# Reshaping a nanobody against CLOHIR_01188

The target was the UPF0102 protein CLOHIR_01188 from Clostridia: MNNVEKGKIGEDIALEFLKKKGATIKERNFRGRFGEIDIIAFFNTTEIVFIEVKSRSSCRYGFPAEAVGKSKQNKIRKTAEEYIMKNNLHRVSIRFDVVEIYMNDKKIRHIVNAF

The binder began as this nanobody: EVQLQASGGGLVQAGGSLRLSCAASRSNISDYITGWYRQAPGKQRELVASIGTSGVTYYPDSVKGRFAISRDNAENTVYLQMNSLKPEDTAVYYCNTYRLGGRDFWGQGTQVTVSS

Co-folded model of the target and the binder:
């Protein structure tokens, strides 16, 4: 399975996982000038969550120390900024999460407030 | 905390231009999302332009193509260039800054009056 196929399957798994946790999906694959956000969701009535999905083959050798590198974090922050500006949401609470999908282990790791 | 001083308002004929300034102190304006808002008598305050920390801009349809927001980091100032002004643009204009998840900071208003 190539990285594109793994990414698409991982995103679908993450969407179903988030819905089961009570999330309302606001947007998928939001593209800005500087990057893209995989999933934008609303948990309860008060918080918008910007979610990066990471698809991996295995967690056999442990988990990475940092799920998303600093450069990607900055791109996600800039892209979230664009979403907030476009939708006039600056007074809504926000956070950045990571959902890691381990395809071979059939495991999901949800990192709340990842960065 | 950042302090904002808005200036540049005045009286202008329809079709004319004005440039508003939002000068910041106590913090770098480039660390904030900055917006220009306006409020006409009896109306709700409305956003007319914003610029993100990355330099991306947003305009509502009512002013798109006529207004331009920009930032000068050396002057620590955000500008609103207003062209092709209409009487409907008459309002008190305010600048505002915020960070994602942070509180807002507002400047005092500057009056723009567009005569027919």
């Amino acid at each position: 399975m190539n990285n594109v196929e793994k990414g698409k399957i991982g995103e679908d798994i993450a969407l179903e996982f988030l819905k089961k946790k009570g999330a309302t999906i606001k947007e998928r694959n939001f593209r800005g000038r500087f990057g893209e956000i995989d999933i934008i969701a609303f948990f309860n009535t008060t918080e918008i969550v910007f979610i990066e999905v990471k698809s991996r083959s295995s967690c056999r050798y442990g988990f990475p120390a940092e799920a998303v590198g600093k450069s990607k974090q900055n791109k996600i922050r800039k892209t979230a900024e664009e979403y907030i500006m476009k939708n006039n949401l600056h007074r809504v609470s926000i956070r950045f999460d990571v959902v890691e999908i381990y395809m071979n282990d059939k495991k999901i790791r949800h990192i709340v407030n990842a960065f | 905390e950042v302090q904002l001083q808005a200036s540049g308002g005045g009286l202008v004929q329809a079709g004319g231009s004005l440039r508003l300034s939002c000068a910041a102190s106590r913090s770098n304006i480039s660390d904030y999302i900055t917006g220009w808002y306006r409020q006409a008598p009896g109306k709700q305050r409305e956003l007319v332009a914003s610029i993100g920390t990355s330099g991306v801009t947003y305009y509502p349809d009512s002013v798109k193509g006529r207004f331009a927001i920009s930032r000068d980091n050396a002057e620590n100032t955000v500008y609103l260039q207003m062209n092709s002004l209409k009487p409907e643009d008459t309002a008190v204009y305010y600048c505002n800054t915020y960070r994602l998840g942070g509180r807002d900071f507002w400047g005092q208003g500057t009056q723009v009056t567009v005569s027919s």

Residues are numbered sequentially along each chain, not by an antibody scheme. All structures and binding outcomes here were computed rather than measured.

The site centred on a target helix carrying acidic E81 near hydrophobic I84 and M85. Two target loops flanked it, one bearing R33 and F34, the other H90 and R91. All three nanobody binding loops met the helix, with CDR2 also reaching F34 and CDR3 reaching H90.

## 1. I33E

The first swap put glutamate in place of CDR1's I33, which rested against target E81 and M85. The design ranked far lower than the start. No reliable pose emerged, plausibly because a hydrophobic contact had become a negative charge beside another.

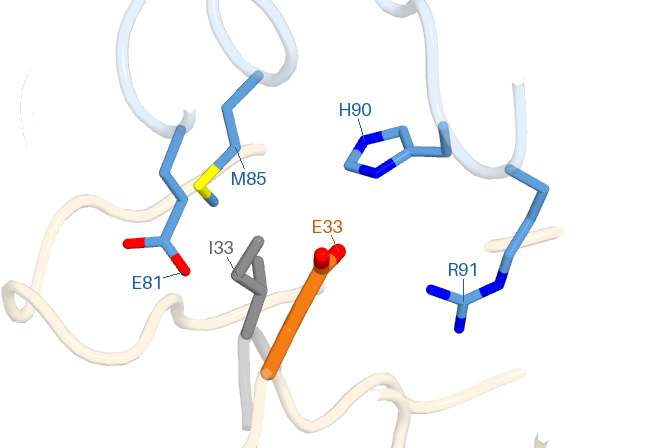
I33E, with the old side chain in gray, the new in orange, and target E81, M85, H90 and R91 in blue. Dashes in these pictures mark polar contacts in a single prediction; the description keeps to bonds found in a majority of the models.

## 2. Y58W

In CDR2, Y58 lay against target K86. With tryptophan there, the design was far inferior by the score. Its placement became uncertain, and the larger ring may have fitted poorly.

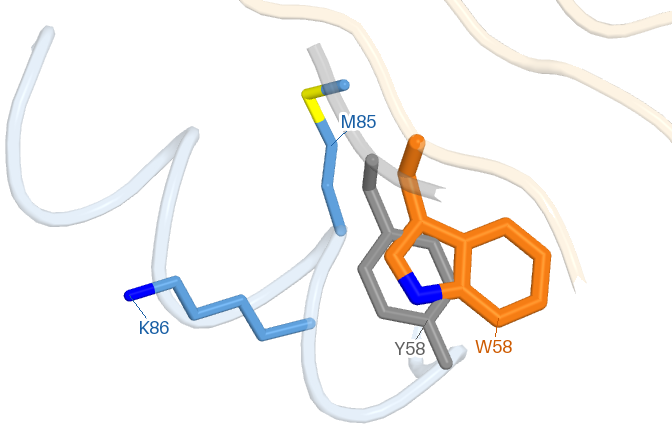
Y58W beside target M85 and K86.

## 3. Y98S

Serine replaced CDR3's Y98, which leaned on target H90. This design ranked much lower and had no convincing pose. Serine was probably too short to replace the ring's packing.

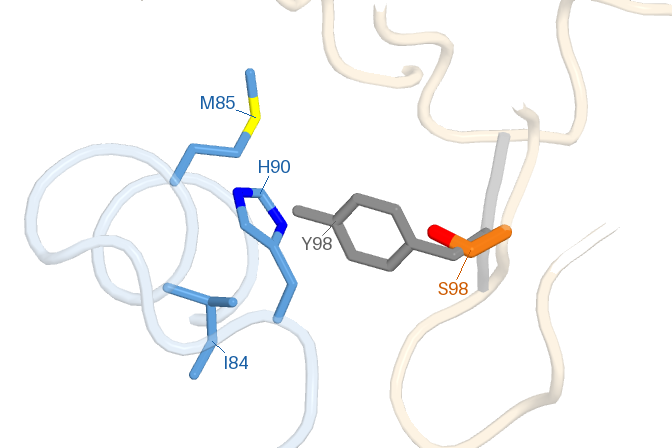
Y98S with target I84, M85 and H90.

## 4. G52S

CDR2's G52, which only grazed target E81 and M85, became serine. The result ranked higher and became the working design. S52 settled against M85, suggesting that it filled a small gap.

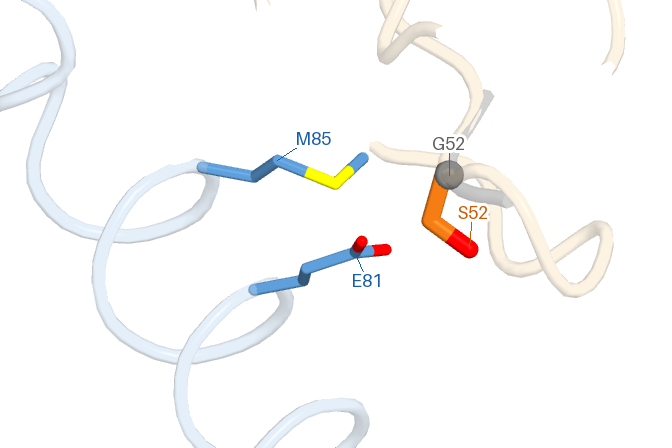
G52S near target E81 and M85.

## 5. Y98G

In the working design, binder Y98 touched target I84 and H90. Swapping it for glycine proved far inferior by the score. The position kept no stable target contact, as might be expected without a side chain.

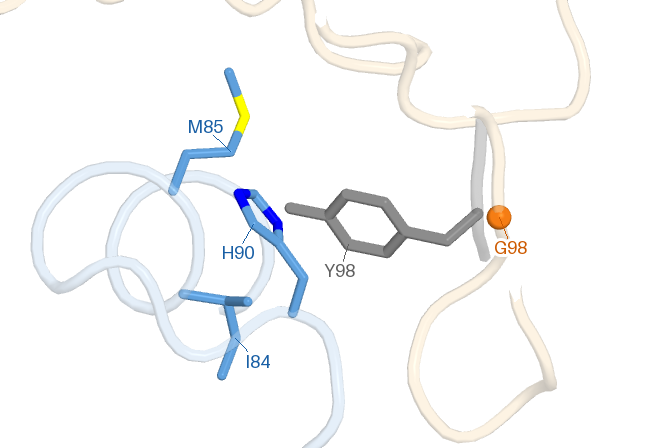
Y98G alongside target I84, M85 and H90.

## 6. Y98H

Histidine came next for the same tyrosine, beside target I84 and H90. The design ranked far lower. H98 made no lasting contact, so a smaller, more polar ring apparently could not stand in.

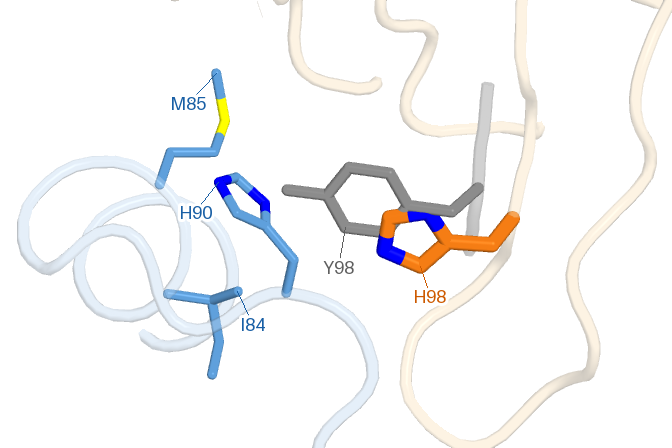
Y98H and target I84, M85 and H90.

## 7. T53Y

Tyrosine replaced CDR2's T53, which sat against target E81 and hydrogen-bonded to it through both backbone and side chain. By the score, this was greatly inferior. Disturbed bonding to E81 may have contributed, but without a dependable pose the cause remained unclear.

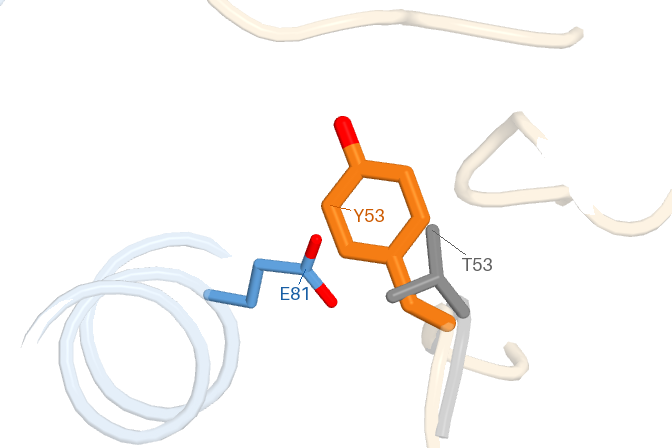
T53Y laid onto the earlier design's pose, with target E81.

## 8. I33R

Binder I33, still against target E81 and M85, was changed to arginine. The design ranked much lower. The nanobody adopted a different pose, with its new arginine touching target I111 and A114 and hydrogen-bonding to the backbone of V112. Both charges had now fared badly here, suggesting that hydrophobic packing on M85 mattered more than pairing with E81.

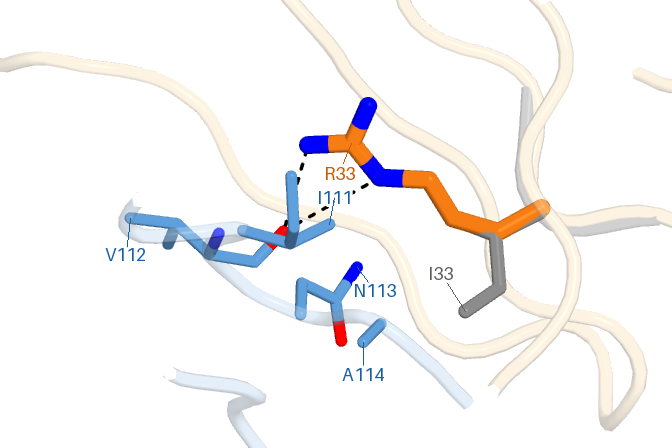
I33R with target I111, V112, N113 and A114, the old binder laid onto the new pose.

## 9. L100F

CDR3's L100 nestled among target A80, E81, I84 and I94. A swap to phenylalanine left the design far inferior by the score. It could not be placed reliably, perhaps because this largely hydrophobic patch suited a branched chain better than a rigid ring.

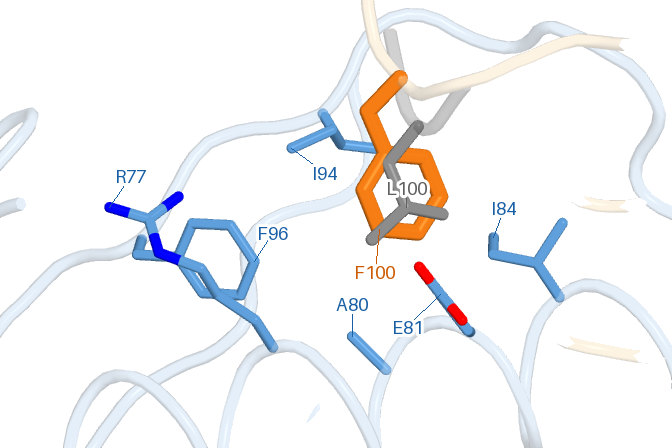
L100F among target R77, A80, E81, I84, I94 and F96.

## 10. S54K and Y98F

Lysine replaced CDR2's S54, which touched target F34 and K78, while phenylalanine replaced binder Y98, beside target I84 and H90. The pair ranked far lower and gave no clear pose. Repulsion from K78 or loss of the tyrosine hydroxyl could have been responsible, but neither swap was tested alone.

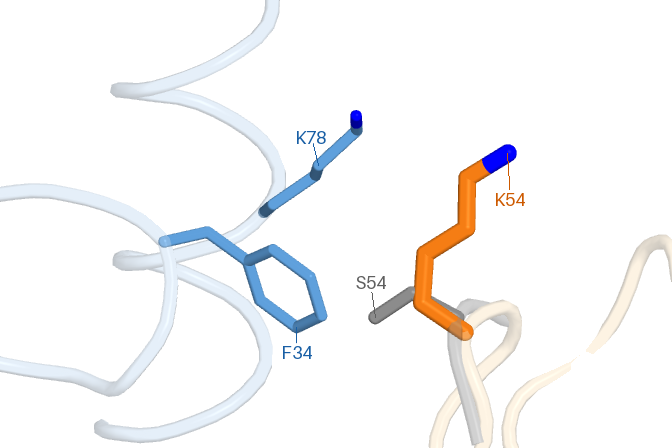
S54K beside target F34 and K78.

## 11. S54I

This design changed only binder S54, next to target F34 and K78, to isoleucine. It was markedly inferior by the score, with no trustworthy pose. The position may have needed something small and polar.

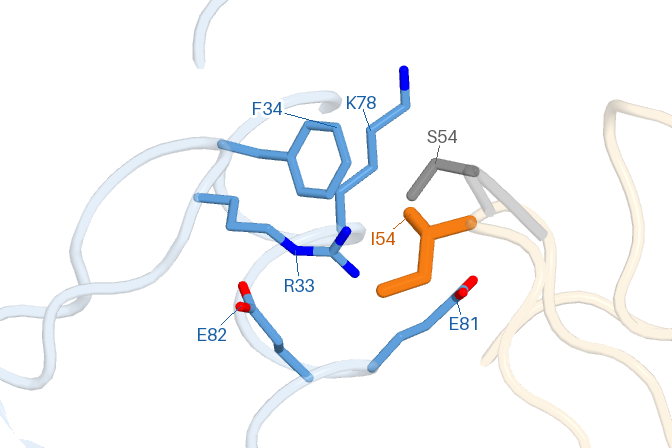
S54I with target R33, F34, K78, E81 and E82.

## 12. V56T and L100N

CDR2's V56, against target R33, F34 and E82, became threonine, and binder L100, on the patch around target I84 and I94, became asparagine. Together they ranked far lower. No firm placement was found. Both swaps made hydrophobic contacts more polar, a likely cost that could not be divided between them.

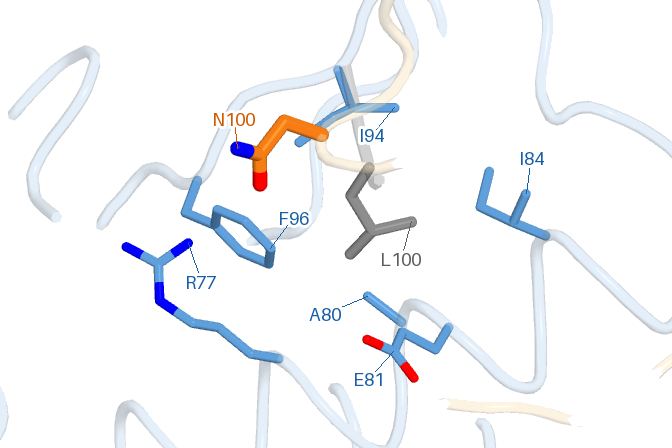
L100N laid onto the earlier design's pose, with target residues including A80, E81, I84 and I94.

## 13. S50G

Glycine replaced CDR2's S50, which just brushed target M85. Superior by the score, this became the working design, with S52 retained. G50 still hardly met M85, but framework Y37 gained a hydrogen bond to target N88. Removing the side chain may have let that face of the nanobody sit closer.

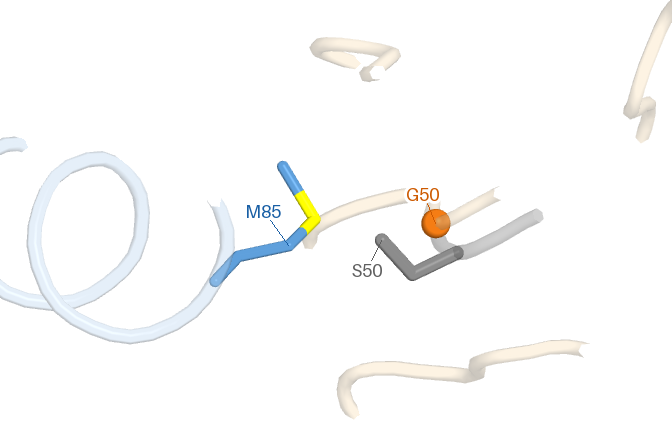
S50G near target M85.

## 14. I51K and D104E

CDR2's I51, at the fringe of target M85, became lysine. CDR3's D104, which touched and hydrogen-bonded to target H90 and formed a salt bridge with R91, became glutamate. The design ranked about level, and neither swap was kept. K51 stayed peripheral, while E104 preserved those interactions and added packing against R91, suggesting that either acid could serve.

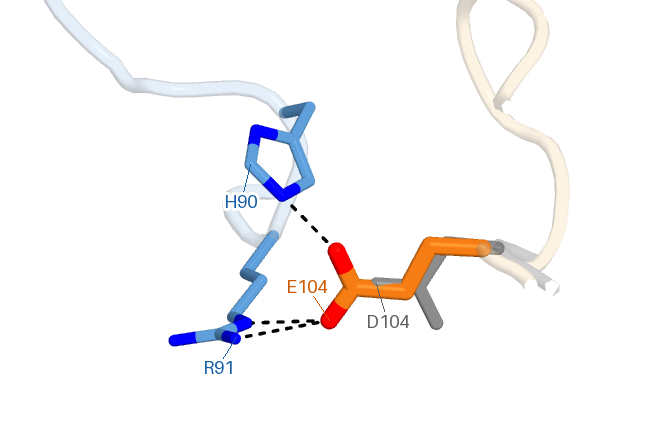
D104E with target H90 and R91.

## 15. Y98I

Isoleucine took the place of binder Y98, then resting on target H90. This ranked far below the working design. I98 met target I94 instead, while binder I33 picked up target I84 and binder L100 reached target R77 and F96. However, the bond from Y37 to target N88 disappeared, as did the contacts of S54 with target F34 and V56 with target R33. Tyrosine seemed to help align the wider interface.

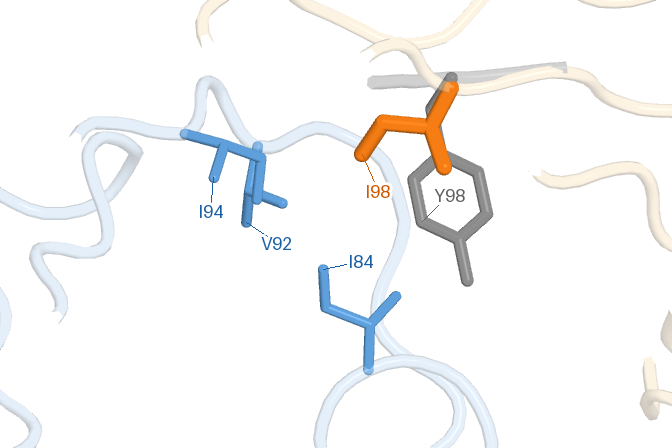
Y98I with target I84, V92 and I94, the old binder laid onto the new pose.

## 16. G50R and T53S

Binder G50, scarcely touching target M85, became arginine, and binder T53, bonded to target E81, became serine. The combination was far inferior by the score. R50 lay against M85 and hydrogen-bonded to the backbone of target L89, while S53 kept the bonds to E81 but lost the packing. Binder Y37 and Y58 lost their holds on target N88 and K86, respectively. Arginine may have wedged the surfaces apart, though its effect was not isolated.

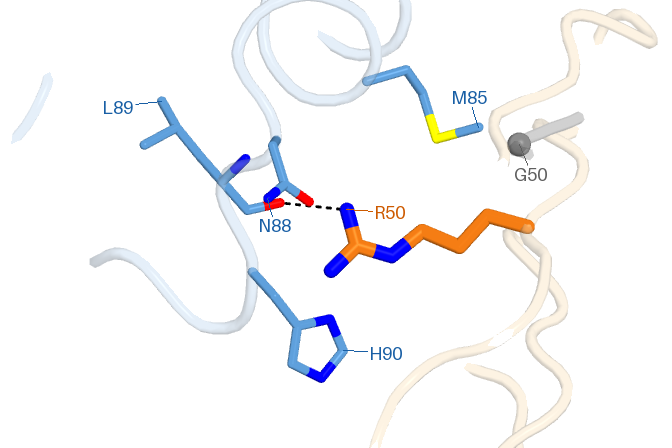
G50R among target M85, N88, L89 and H90.

## 17. D31S and T53W

Serine replaced CDR1's D31, which had no consistent target contact, and tryptophan replaced binder T53, the hydrogen-bonding partner of target E81. The design ranked higher, and both swaps were kept.

The pose shifted: W53 lay against E81, while binder S52 and S54 took over hydrogen bonding to it, with S52 also packing there. Binder I33, S54 and V56 lost contact with target E81, F34 and R33, respectively. The serines probably compensated for threonine's lost bonds, but neither swap could be credited alone, and the contacts did not explain why tyrosine at 53 had fared so differently.

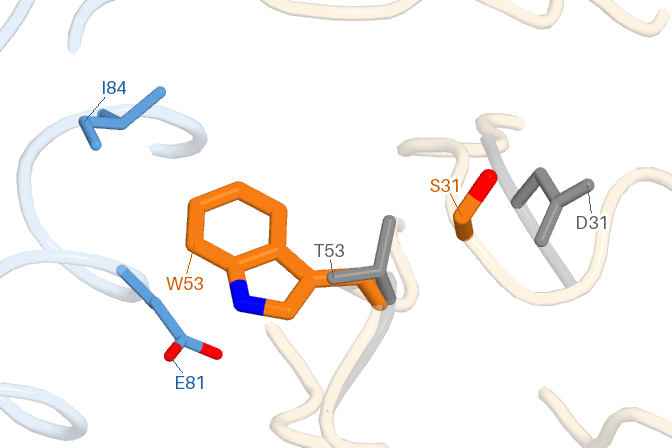
T53W and D31S with target E81 and I84, the old binder laid onto the new pose.

## What the predictions favored

Design 17 was the best overall. It carried D31S, S50G, G52S and T53W, ranked far higher than the start, and had a confidently predicted interface.

Its sequence was: EVQLQASGGGLVQAGGSLRLSCAASRSNISSYITGWYRQAPGKQRELVAGISWSGVTYYPDSVKGRFAISRDNAENTVYLQMNSLKPEDTAVYYCNTYRLGGRDFWGQGTQVTVSS

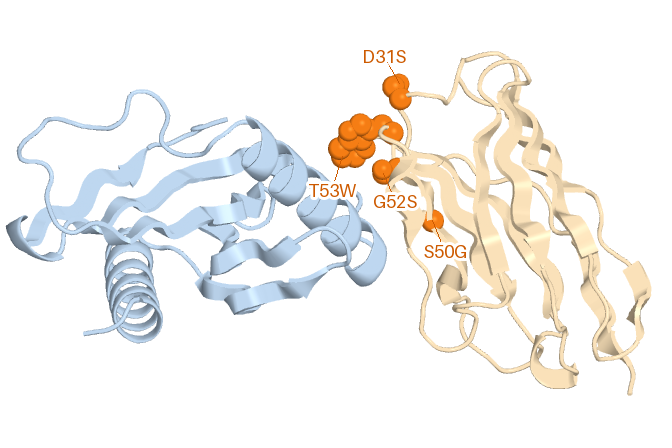
The final complex, with the target in pale blue, the binder in pale orange and side chains that differ from the start as orange spheres.

Along the target helix, the predictions favored small hydrogen-bond donors around E81, supplied by binder S52 and S54, with W53 packed alongside in a design that also carried S31. Target M85 was covered by the hydrophobic surfaces of binder I33, V56 and Y58, while target I84 and I94 suited leucine at binder position 100.

At the flanking loops, the predictions favored tyrosine at 98, which finally lay against target L89 and H90 and hydrogen-bonded to the L89 backbone. An acid at 104 engaged H90, and glycine at 50 accompanied the bond from Y37 to target N88. Binder T57 also bonded to target R33, and the backbone of G101 to those of target H90 and V92, though neither binder position was varied.

The swaps to avoid, by these predictions, were charges at 33, larger side chains at 54, tryptophan at 58, phenylalanine at 100, a lone swap to tyrosine at 53, and replacements for Y98. Arginine at 50 and polar residues at 56 and 100 were also suspect, but appeared only in paired swaps.